Designing a minibinder against the LexA repressor

The target is the LexA repressor from Eubacteriales.

Target sequence: MATSFTRSNLNKTSEIILDYVKNYIAQNGYPPSVRDICQGVGIKSTSTVHSHLKRLEELGQLEYKSGKRRAICVADEPAETVLLHRSTAVWLPLIGTVTAGVPILATQQIEKYIPFAEDSFSDPEHLFMLRVRGDSMKDAAILEDDLVIVRQQQQADYGSIIVALIEDEATVKRFIRHNGQPYLKPENPAYRLIPFFADNCRILGKVVGVFREY

Starting binder sequence: QRRRENFAVLYALRRFFRFQLEAVPAGSAEARALRRNFRENFRRIFRELFPDLADEADEYEEFFASGLGLNQ

Structure prediction before any mutation:
């Protein structure tokens, strides 16, 4: 026999854990770990907390794995909002290096996140960063190993510096109109204009900034 | 405070993929690939940011991924 008071005390302890989890998410914007629960409710054994969480999930009181039950529907929007109000940084993903022959959209591997002050950008949720490879934009002061800050968008005004896809290969160039047609212009005399009117040409976004460390 | 900023990174990751998911048809091959790519990036970044929570990674992944399911 597990305990002499198993039904009553387990229900009370499970309720305490459930209330702790709900309050923790409401206050912090993310779920507590098992260790956080142990400390918060005064339980020494992580295996005991694991057992209660599993039971709560089985009873439909907690959506802990798979997301299949509605008994606890912790709305992500309030939790994310709580966390953002407490954070003083916006984090931009560094997608990696812009190189020919690497299909950026199909195999996105985020290298890391780079923090900026929260009011550095008007729409930070649409921004990402890429590392520049090559010197095709040097006359626009965009050098190899620079990080370009890119606003995700499907259209851009002529004259903008953009990140463009041609047959799934990404490049940073100036978007221009030439003989009535869209072209990509390298900002380097050693390179030629690139036609940008084939069916598999797409704009990924507009370059809105450059970050460089020495 | 470090923990809070590490979770802010995970929310930024989710927002990056949510924006892309909104641009493709629900149930499409593109949408499935984006969700798979989100989970692959999440697992790698979570392990880097929270190495001492590795045995709870699935629970955190499901918590963050539930927001991406809203585009179905």
């Amino acid at each position: 026999m597990a305990t002499s008071f198993t039904r009553s005390n387990l229900n009370k302890t499970s309720e305490i854990i459930l209330d702790y989890v709900k309050n923790y998410i409401a206050q912090n914007g993310y779920p507590p770990s098992v260790r956080d629960i142990c400390q918060g409710v005064g339980i020494k054994s992580t295996s005991t907390v694991h057992s209660h969480l599993k039971r709560l999930e089985e009873l439909g009181q907690l959506e802990y794995k798979s997301g299949k039950r509605r008994a606890i529907c912790v709305a992500d929007e309030p939790a994310e909002t709580v966390l953002l109000h407490r954070s003083t940084a916006v984090w931009l993903p560094l997608i990696g290096t812009v190189t020919a022959g690497v299909p950026i959209l199909a195999t996105q591997q985020i290298e890391k996140y780079i923090p900026f002050a929260e009011d550095s950008f008007s729409d930070p949720e649409h921004l990402f960063m890429l590392r520049v490879r090559g010197d095709s934009m040097k006359d626009a002061a965009i050098l190899e190993d620079d990080l370009v800050i890119v606003r995700q968008q499907q259209q851009a005004d002529y004259g903008s510096i953009i990140v463009a896809l041609i047959e799934d290969e990404a490049t940073v160039k100036r978007f221009i109109r030439h003989n009535g047609q869209p072209y990509l212009k390298p900002e380097n005399p050693a390179y030629r204009l690139i036609p940008f009117f084939a069916d598999n040409c797409r704009i990924l976004g507009k370059v809105v900034g450059v970050f460089r460390e020495y | 405070q470090r923990r809070r900023e590490n979770f802010a990174v995970l929310y930024a990751l989710r927002r990056f993929f949510r924006f892309q998911l909104e641009a493709v048809p629900a149930g499409s091959a593109e949408a499935r690939a984006l969700r798979r790519n989100f989970r692959e990036n999440f697992r790698r970044i979570f392990r880097e940011l929270f190495p001492d929570l590795a045995d709870e990674a699935d629970e955190y992944e499901e918590f963050f991924a539930s927001g991406l399911g809203l585009n179905q």

Nothing here was measured: every structure and every effect on binding is a computed prediction.

1. Does R14H reduce predicted binding to the target? Yes, it reduces it. In the binder's first helix, R14 forms salt bridges with the target's D76 and E80, whereas histidine makes no lasting contact. Being shorter and mostly uncharged, it is probably a poor partner for this acidic patch. The starting design remains the current lead.

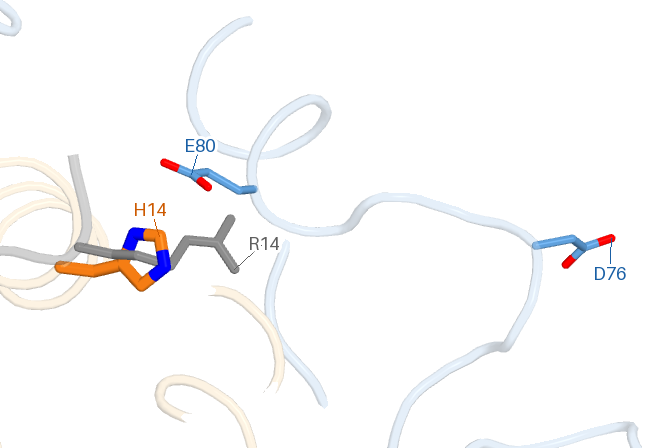
R14H beside the target's D76 and E80, with the old side chain in gray, the new one in orange and target residues in blue. The close-ups each come from a single predicted structure, whose polar contacts are dashed; the discussion ignores those that don't recur across predictions.

2. How should the A23L mutant rank against the current lead in predicted binding? Above it. In the first helix, A23 only grazes the target's Q154, and leucine only grazes Q152. Nearby, the binder's Q20 gains a hydrogen bond to Q152, while its F16 loses contact with the target's Q108, I110 and Q152. Leucine's own contact explains little, so the benefit may come from its neighbors resettling. A23L is carried forward.

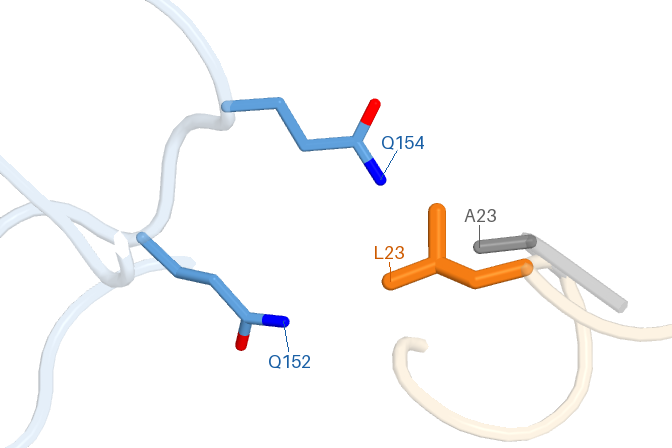
A23L with the target's Q152 and Q154.

3. If you tried R14Y, what would you expect for modelled binding? A large decline. Tyrosine gives up the salt bridges to the target's D76 and E80 and merely brushes its R70. The binder shifts, and its R18 also loses a salt bridge to E80. As with histidine, a ring seems unable to replace arginine's long, positively charged side chain. The mutation is dropped.

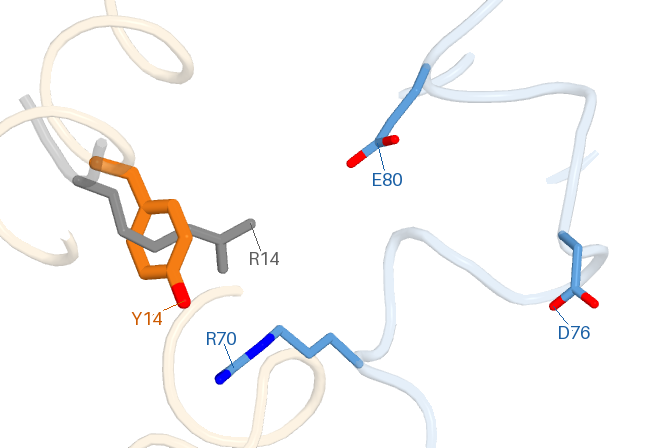
R14Y with the target's R70, D76 and E80.

4. Is the R15K mutant predicted to be a stronger binder than the current lead, or a weaker one? Neither; it comes out about equal. R15, in the first helix, pairs with the target's E80 and rests against L84. Lysine makes only glancing contact with these and E125. It does keep the positive charge, which may be enough here without a steady salt bridge. The current lead retains R15.

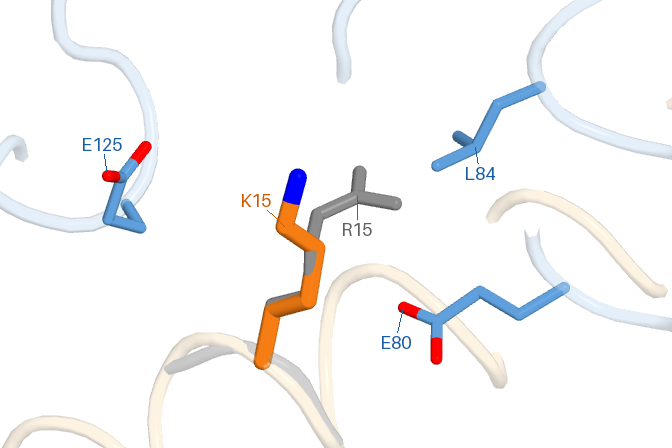
R15K with the target's E80, L84 and E125.

5. Does L23V weaken computed binding? Yes, it does. Leucine only skims the target's Q152, while valine sits against Q154, and the binder's F16 regains contact with Q152. These added contacts do not explain the decline. Alanine and valine both trail leucine here, which may reflect a preference for a longer side chain at this end of the first helix. L23 stays.

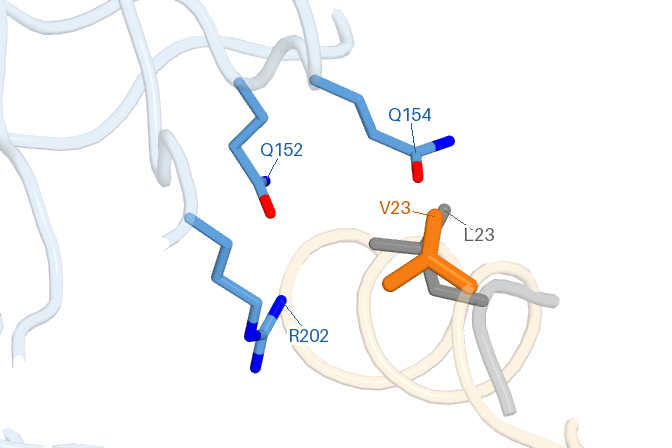
L23V with the target's Q152, Q154 and R202.

6. Where should a mutant combining R3V, L13Y and F63L rank against the current lead in predicted binding? Far below it. In the first helix, R3 had a salt bridge to the target's D36, a hydrogen bond to Y24 and contact with Y30, while L13 lay against Y113. In the third helix, F63 met the target's P31 and Y64. The mutant cannot be placed reliably on the target, so its contacts are unknown and no single mutation can be blamed. All are discarded.

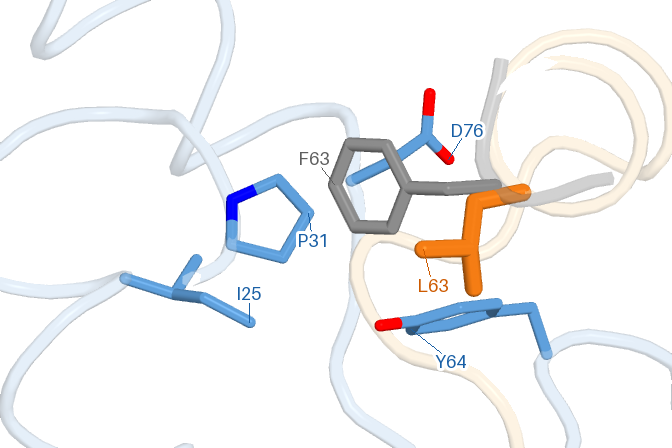
F63L, with the mutant laid onto the earlier design's pose, near the target's I25, P31, Y64 and D76.

7. What change in predicted binding would you anticipate from L13M? An improvement. The binder's L13 lies against Y113, on a strand of the target, and hydrogen-bonds to it through the backbone. Methionine keeps the side-chain contact but not that bond. The contacts do not account for the gain, though a flexible, unbranched nonpolar chain may fit the aromatic ring more comfortably. L13M joins A23L in the current lead.

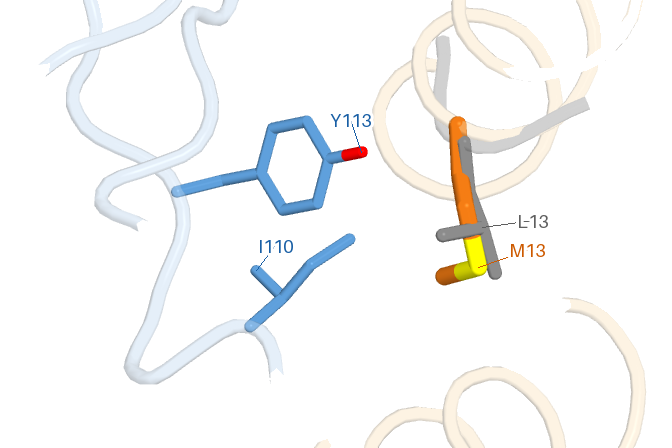
L13M with the target's I110 and Y113.

8. Do A8L, F16M and Y60F together make a stronger or a weaker binder in the model? A much weaker one. In the first helix, L8 fits more closely than alanine against the target's L83 and S87, while M16 keeps P93 and L105 but trades I95 and F128 for E125. In the third helix, F60 lacks the hydroxyl that lets tyrosine bond to the target's backbone at P31, P32 and S33, and moves to Y30 and R70. The binder shifts, breaking its R3 and R14 salt bridges to D36 and D76. The effects cannot be separated, and none of these mutations is kept.

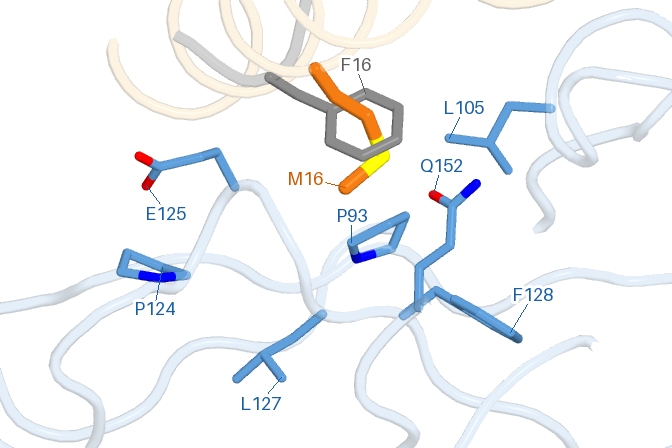
F16M with the target's P93, L105, E125, F128 and neighboring residues.

9. Does F63L on its own lower predicted binding? Yes, it lowers it. The binder's F63 rests on the target's P31, but leucine finds no stable partner. The binder moves, and its R3 loses the salt bridge to the target's D36. Aromatic rings stack well against proline, so phenylalanine probably helps hold the third helix against this target loop. F63 is retained.

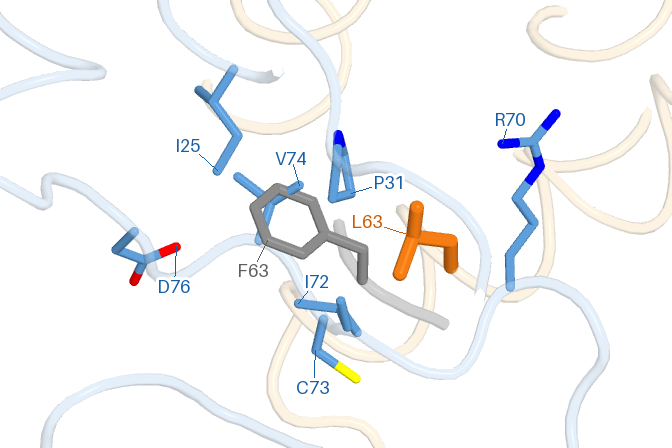
F63L with the target's I25, P31, D76 and neighboring residues.

10. How should the mutant carrying F7E, E56K and E62K rank against the current lead in computed binding? Well below it. F7, in the first helix, had leaned on the target's Y30. E56, in a binder loop, had touched the target's S33 and V34 and bonded to the V34 backbone. E62, in the third helix, had sat near the like charge of the target's E63. None of the replacements holds a contact, and the binder shifts. Any relief of repulsion is presumably outweighed, but the individual costs are unknown. The current lead is unchanged.

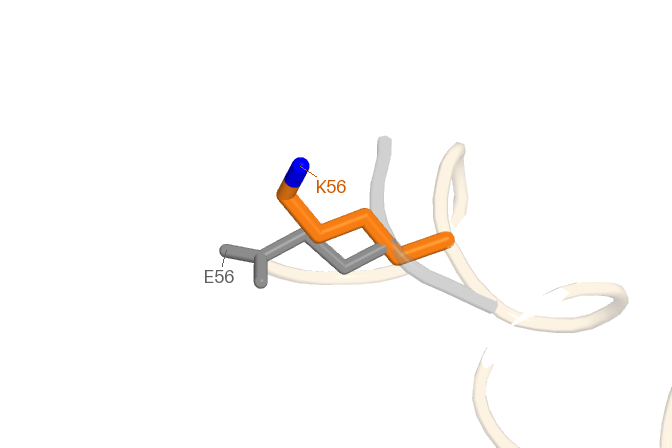
E56K, with the old binder laid onto the new pose and no target residue close enough to be drawn.

11. If you tried F16Y, E56V and Y60I together, what would you expect for predicted binding? Essentially no change. The binder's Y16 keeps the target's P93 and F128, lets go of I95 and L105, and adds a hydrogen bond to Q108. V56 and I60 forfeit the bonds to the target's backbone from P31 to V34, with valine grazing R69 and R70 and isoleucine meeting Y30. The binder also shifts. Gains and losses may cancel, although this mutant cannot establish that. It is not adopted.

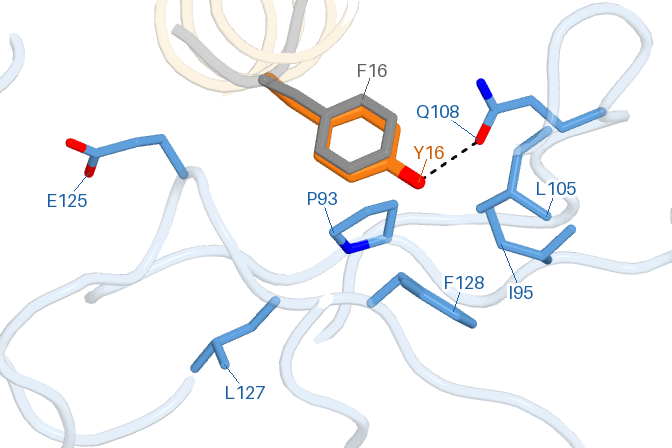
F16Y with the target's P93, I95, L105, Q108, F128 and neighboring residues.

12. Is the E59D mutant modelled as a stronger binder than the current lead, or a weaker one? Neither; the two are about level. At this position in the third helix, neither glutamate nor aspartate holds a persistent contact with the target. Shortening the side chain while keeping its charge probably leaves little to gain or lose. The current lead stays as it is.

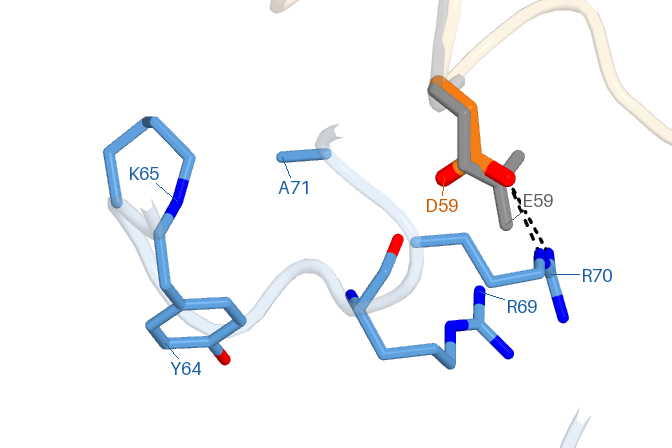
E59D with the target's Y64, K65, R69, R70 and A71.

13. Does M13R reduce predicted binding? Yes, sharply. The binder's M13 sits against the target's Y113, and with arginine there the model finds no dependable arrangement of the complex. Since leucine and methionine both fit, the likely problem is putting a charge into a site that favors nonpolar side chains. M13 stays.

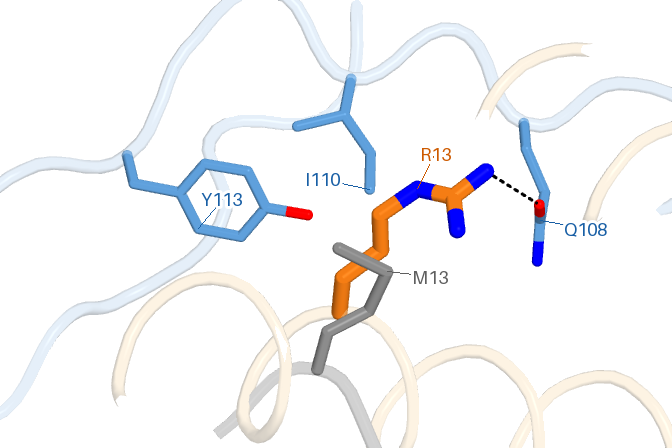
M13R with the target's Q108, I110 and Y113.

14. Where should the mutant with R4L, R14K and Q20D rank against the current lead in modelled binding? Far below it. All lie in the first helix. R4 had touched the target's R86 despite their like charges, R14 had bridged to D76 and E80, and Q20 had met L105 and bonded to Q152. The mutant's placement is too uncertain to reveal new contacts. Because the mutations come together, this does not show whether lysine alone could serve at position 14. None is carried forward.

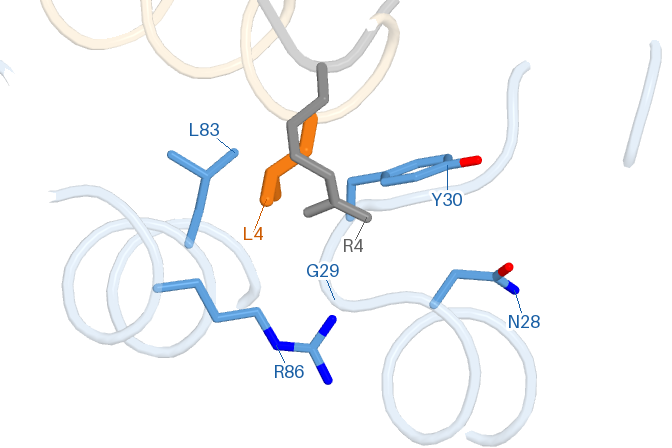
R4L with the target's N28, G29, Y30, L83 and R86.

15. What would you anticipate for computed binding with F16I? A steep decline. The binder's F16 spans a nonpolar patch formed by the target's P93, I95, L105 and F128, of which isoleucine reaches only P93. The binder shifts, losing the salt bridges from its R14 to D76 and its R15 to E80. A broad ring probably anchors the first helix in a way that a smaller, branched side chain cannot. The mutation is rejected.

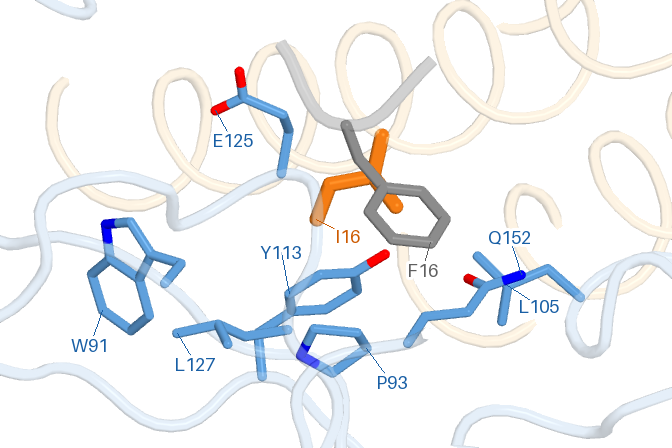
F16I with the target's W91, P93, L105, Y113 and neighboring residues.

16. Does Q20G give a stronger or a weaker predicted binder than the current lead? A weaker one. The binder's Q20 lies against the target's L105 and hydrogen-bonds to Q152, while glycine only comes near P103. The binder's N37 also loses its bond to the target's A106 backbone. The missing side chain is a plausible cause, and glycine may loosen the helix as well. Q20 is kept.

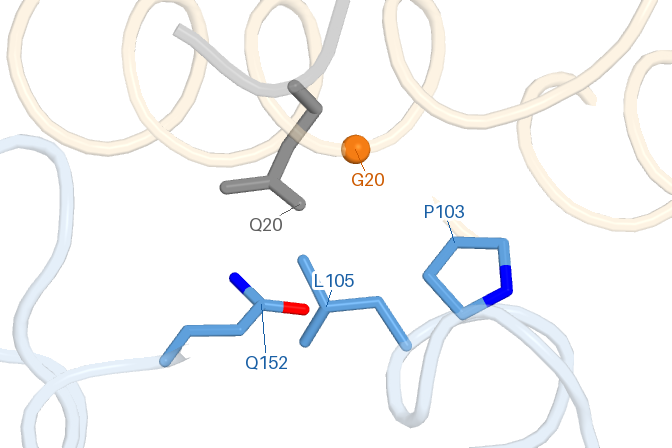
Q20G with the target's P103, L105 and Q152.

17. Does N37L cut predicted binding? Yes, by a wide margin. From the second helix, N37 hydrogen-bonds to the target's backbone at L105, A106 and Q108. Leucine still touches A106 and T107 but cannot make those bonds. The binder's N41 also loses its bond to the Q108 backbone, and its R44 loses contact with Q109. This exposed backbone appears to need a polar partner, beyond a side chain of similar size. N37 stays.

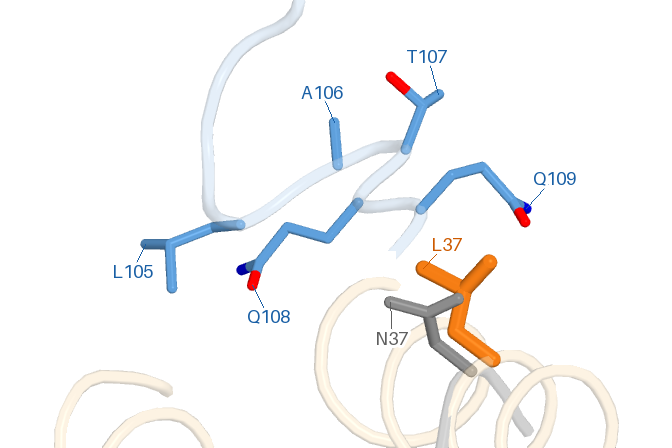
N37L with the target's L105, A106, T107, Q108 and Q109.

18. How should a mutant combining F16Y, V24I and E59D rank against the current lead in predicted binding? Above it. The binder's Y16 keeps the target's P93 and F128, exchanges I95 and L105 for Q108 and Q152, and hydrogen-bonds to Q108. The binder's F17, Q20 and N37 also gain contacts with Q108. I24, in a loop, brushes the target's P103, and D59 skims H50 and Y64, where neither predecessor held a contact. The network around Q108 is a plausible source of the gain, and E59D alone was neutral, but neither F16Y nor V24I is tested alone. All three mutations are carried forward.

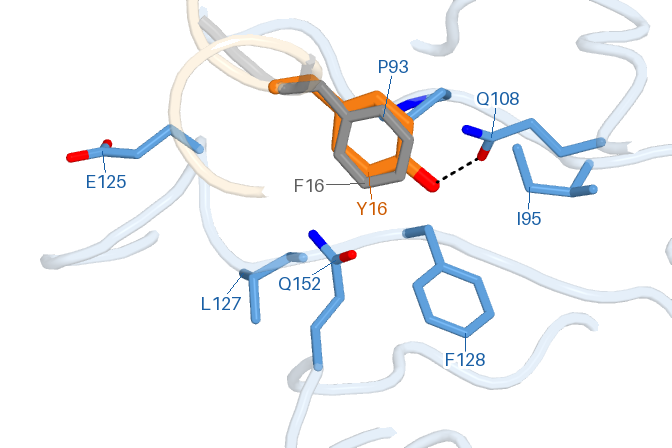
F16Y with the target's P93, I95, Q108, F128, Q152 and neighboring residues.

This mutant is the best design overall. It differs from the start by L13M, F16Y, A23L, V24I and E59D, and is predicted to bind far better, with a confidently modelled interface.

Final binder sequence: QRRRENFAVLYAMRRYFRFQLELIPAGSAEARALRRNFRENFRRIFRELFPDLADEADDYEEFFASGLGLNQ

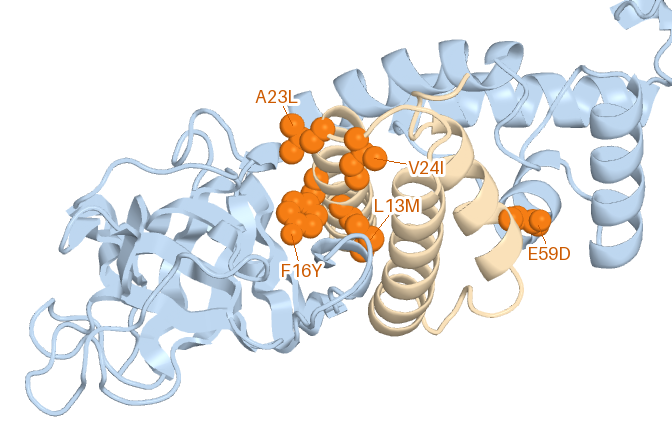
The final complex, with the target in pale blue, the binder in pale orange and the side chains that differ from the start as orange spheres.

What does this target want from a binder? The predictions favor a first helix that serves both its nonpolar and its acidic surfaces. Binder position 16 suits an aromatic ring against the target's P93 and F128, with tyrosine also able to bond to Q108. Position 13 suits a nonpolar chain against the target's Y113, methionine more than leucine. Position 14 favors arginine facing the target's D76 and E80, whereas position 15 accepts arginine or lysine. Leucine is preferred at position 23, for reasons the contacts leave unclear.

The models also favor polar amides at binder positions 20 and 37: glutamine for the target's Q152 and Q108, and asparagine for its backbone around A106 and Q108. In the third helix, phenylalanine at position 63 is favored against the target's P31, while position 59 takes either acidic residue. The binder's R3, F7, E56 and Y60 contact the target between Y30 and D36, but they are changed only in combinations, so their individual worth is uncertain.

The predictions argue against arginine at binder position 13, histidine or tyrosine at 14, isoleucine at 16, glycine at 20, valine at 23, and leucine at 37 or 63.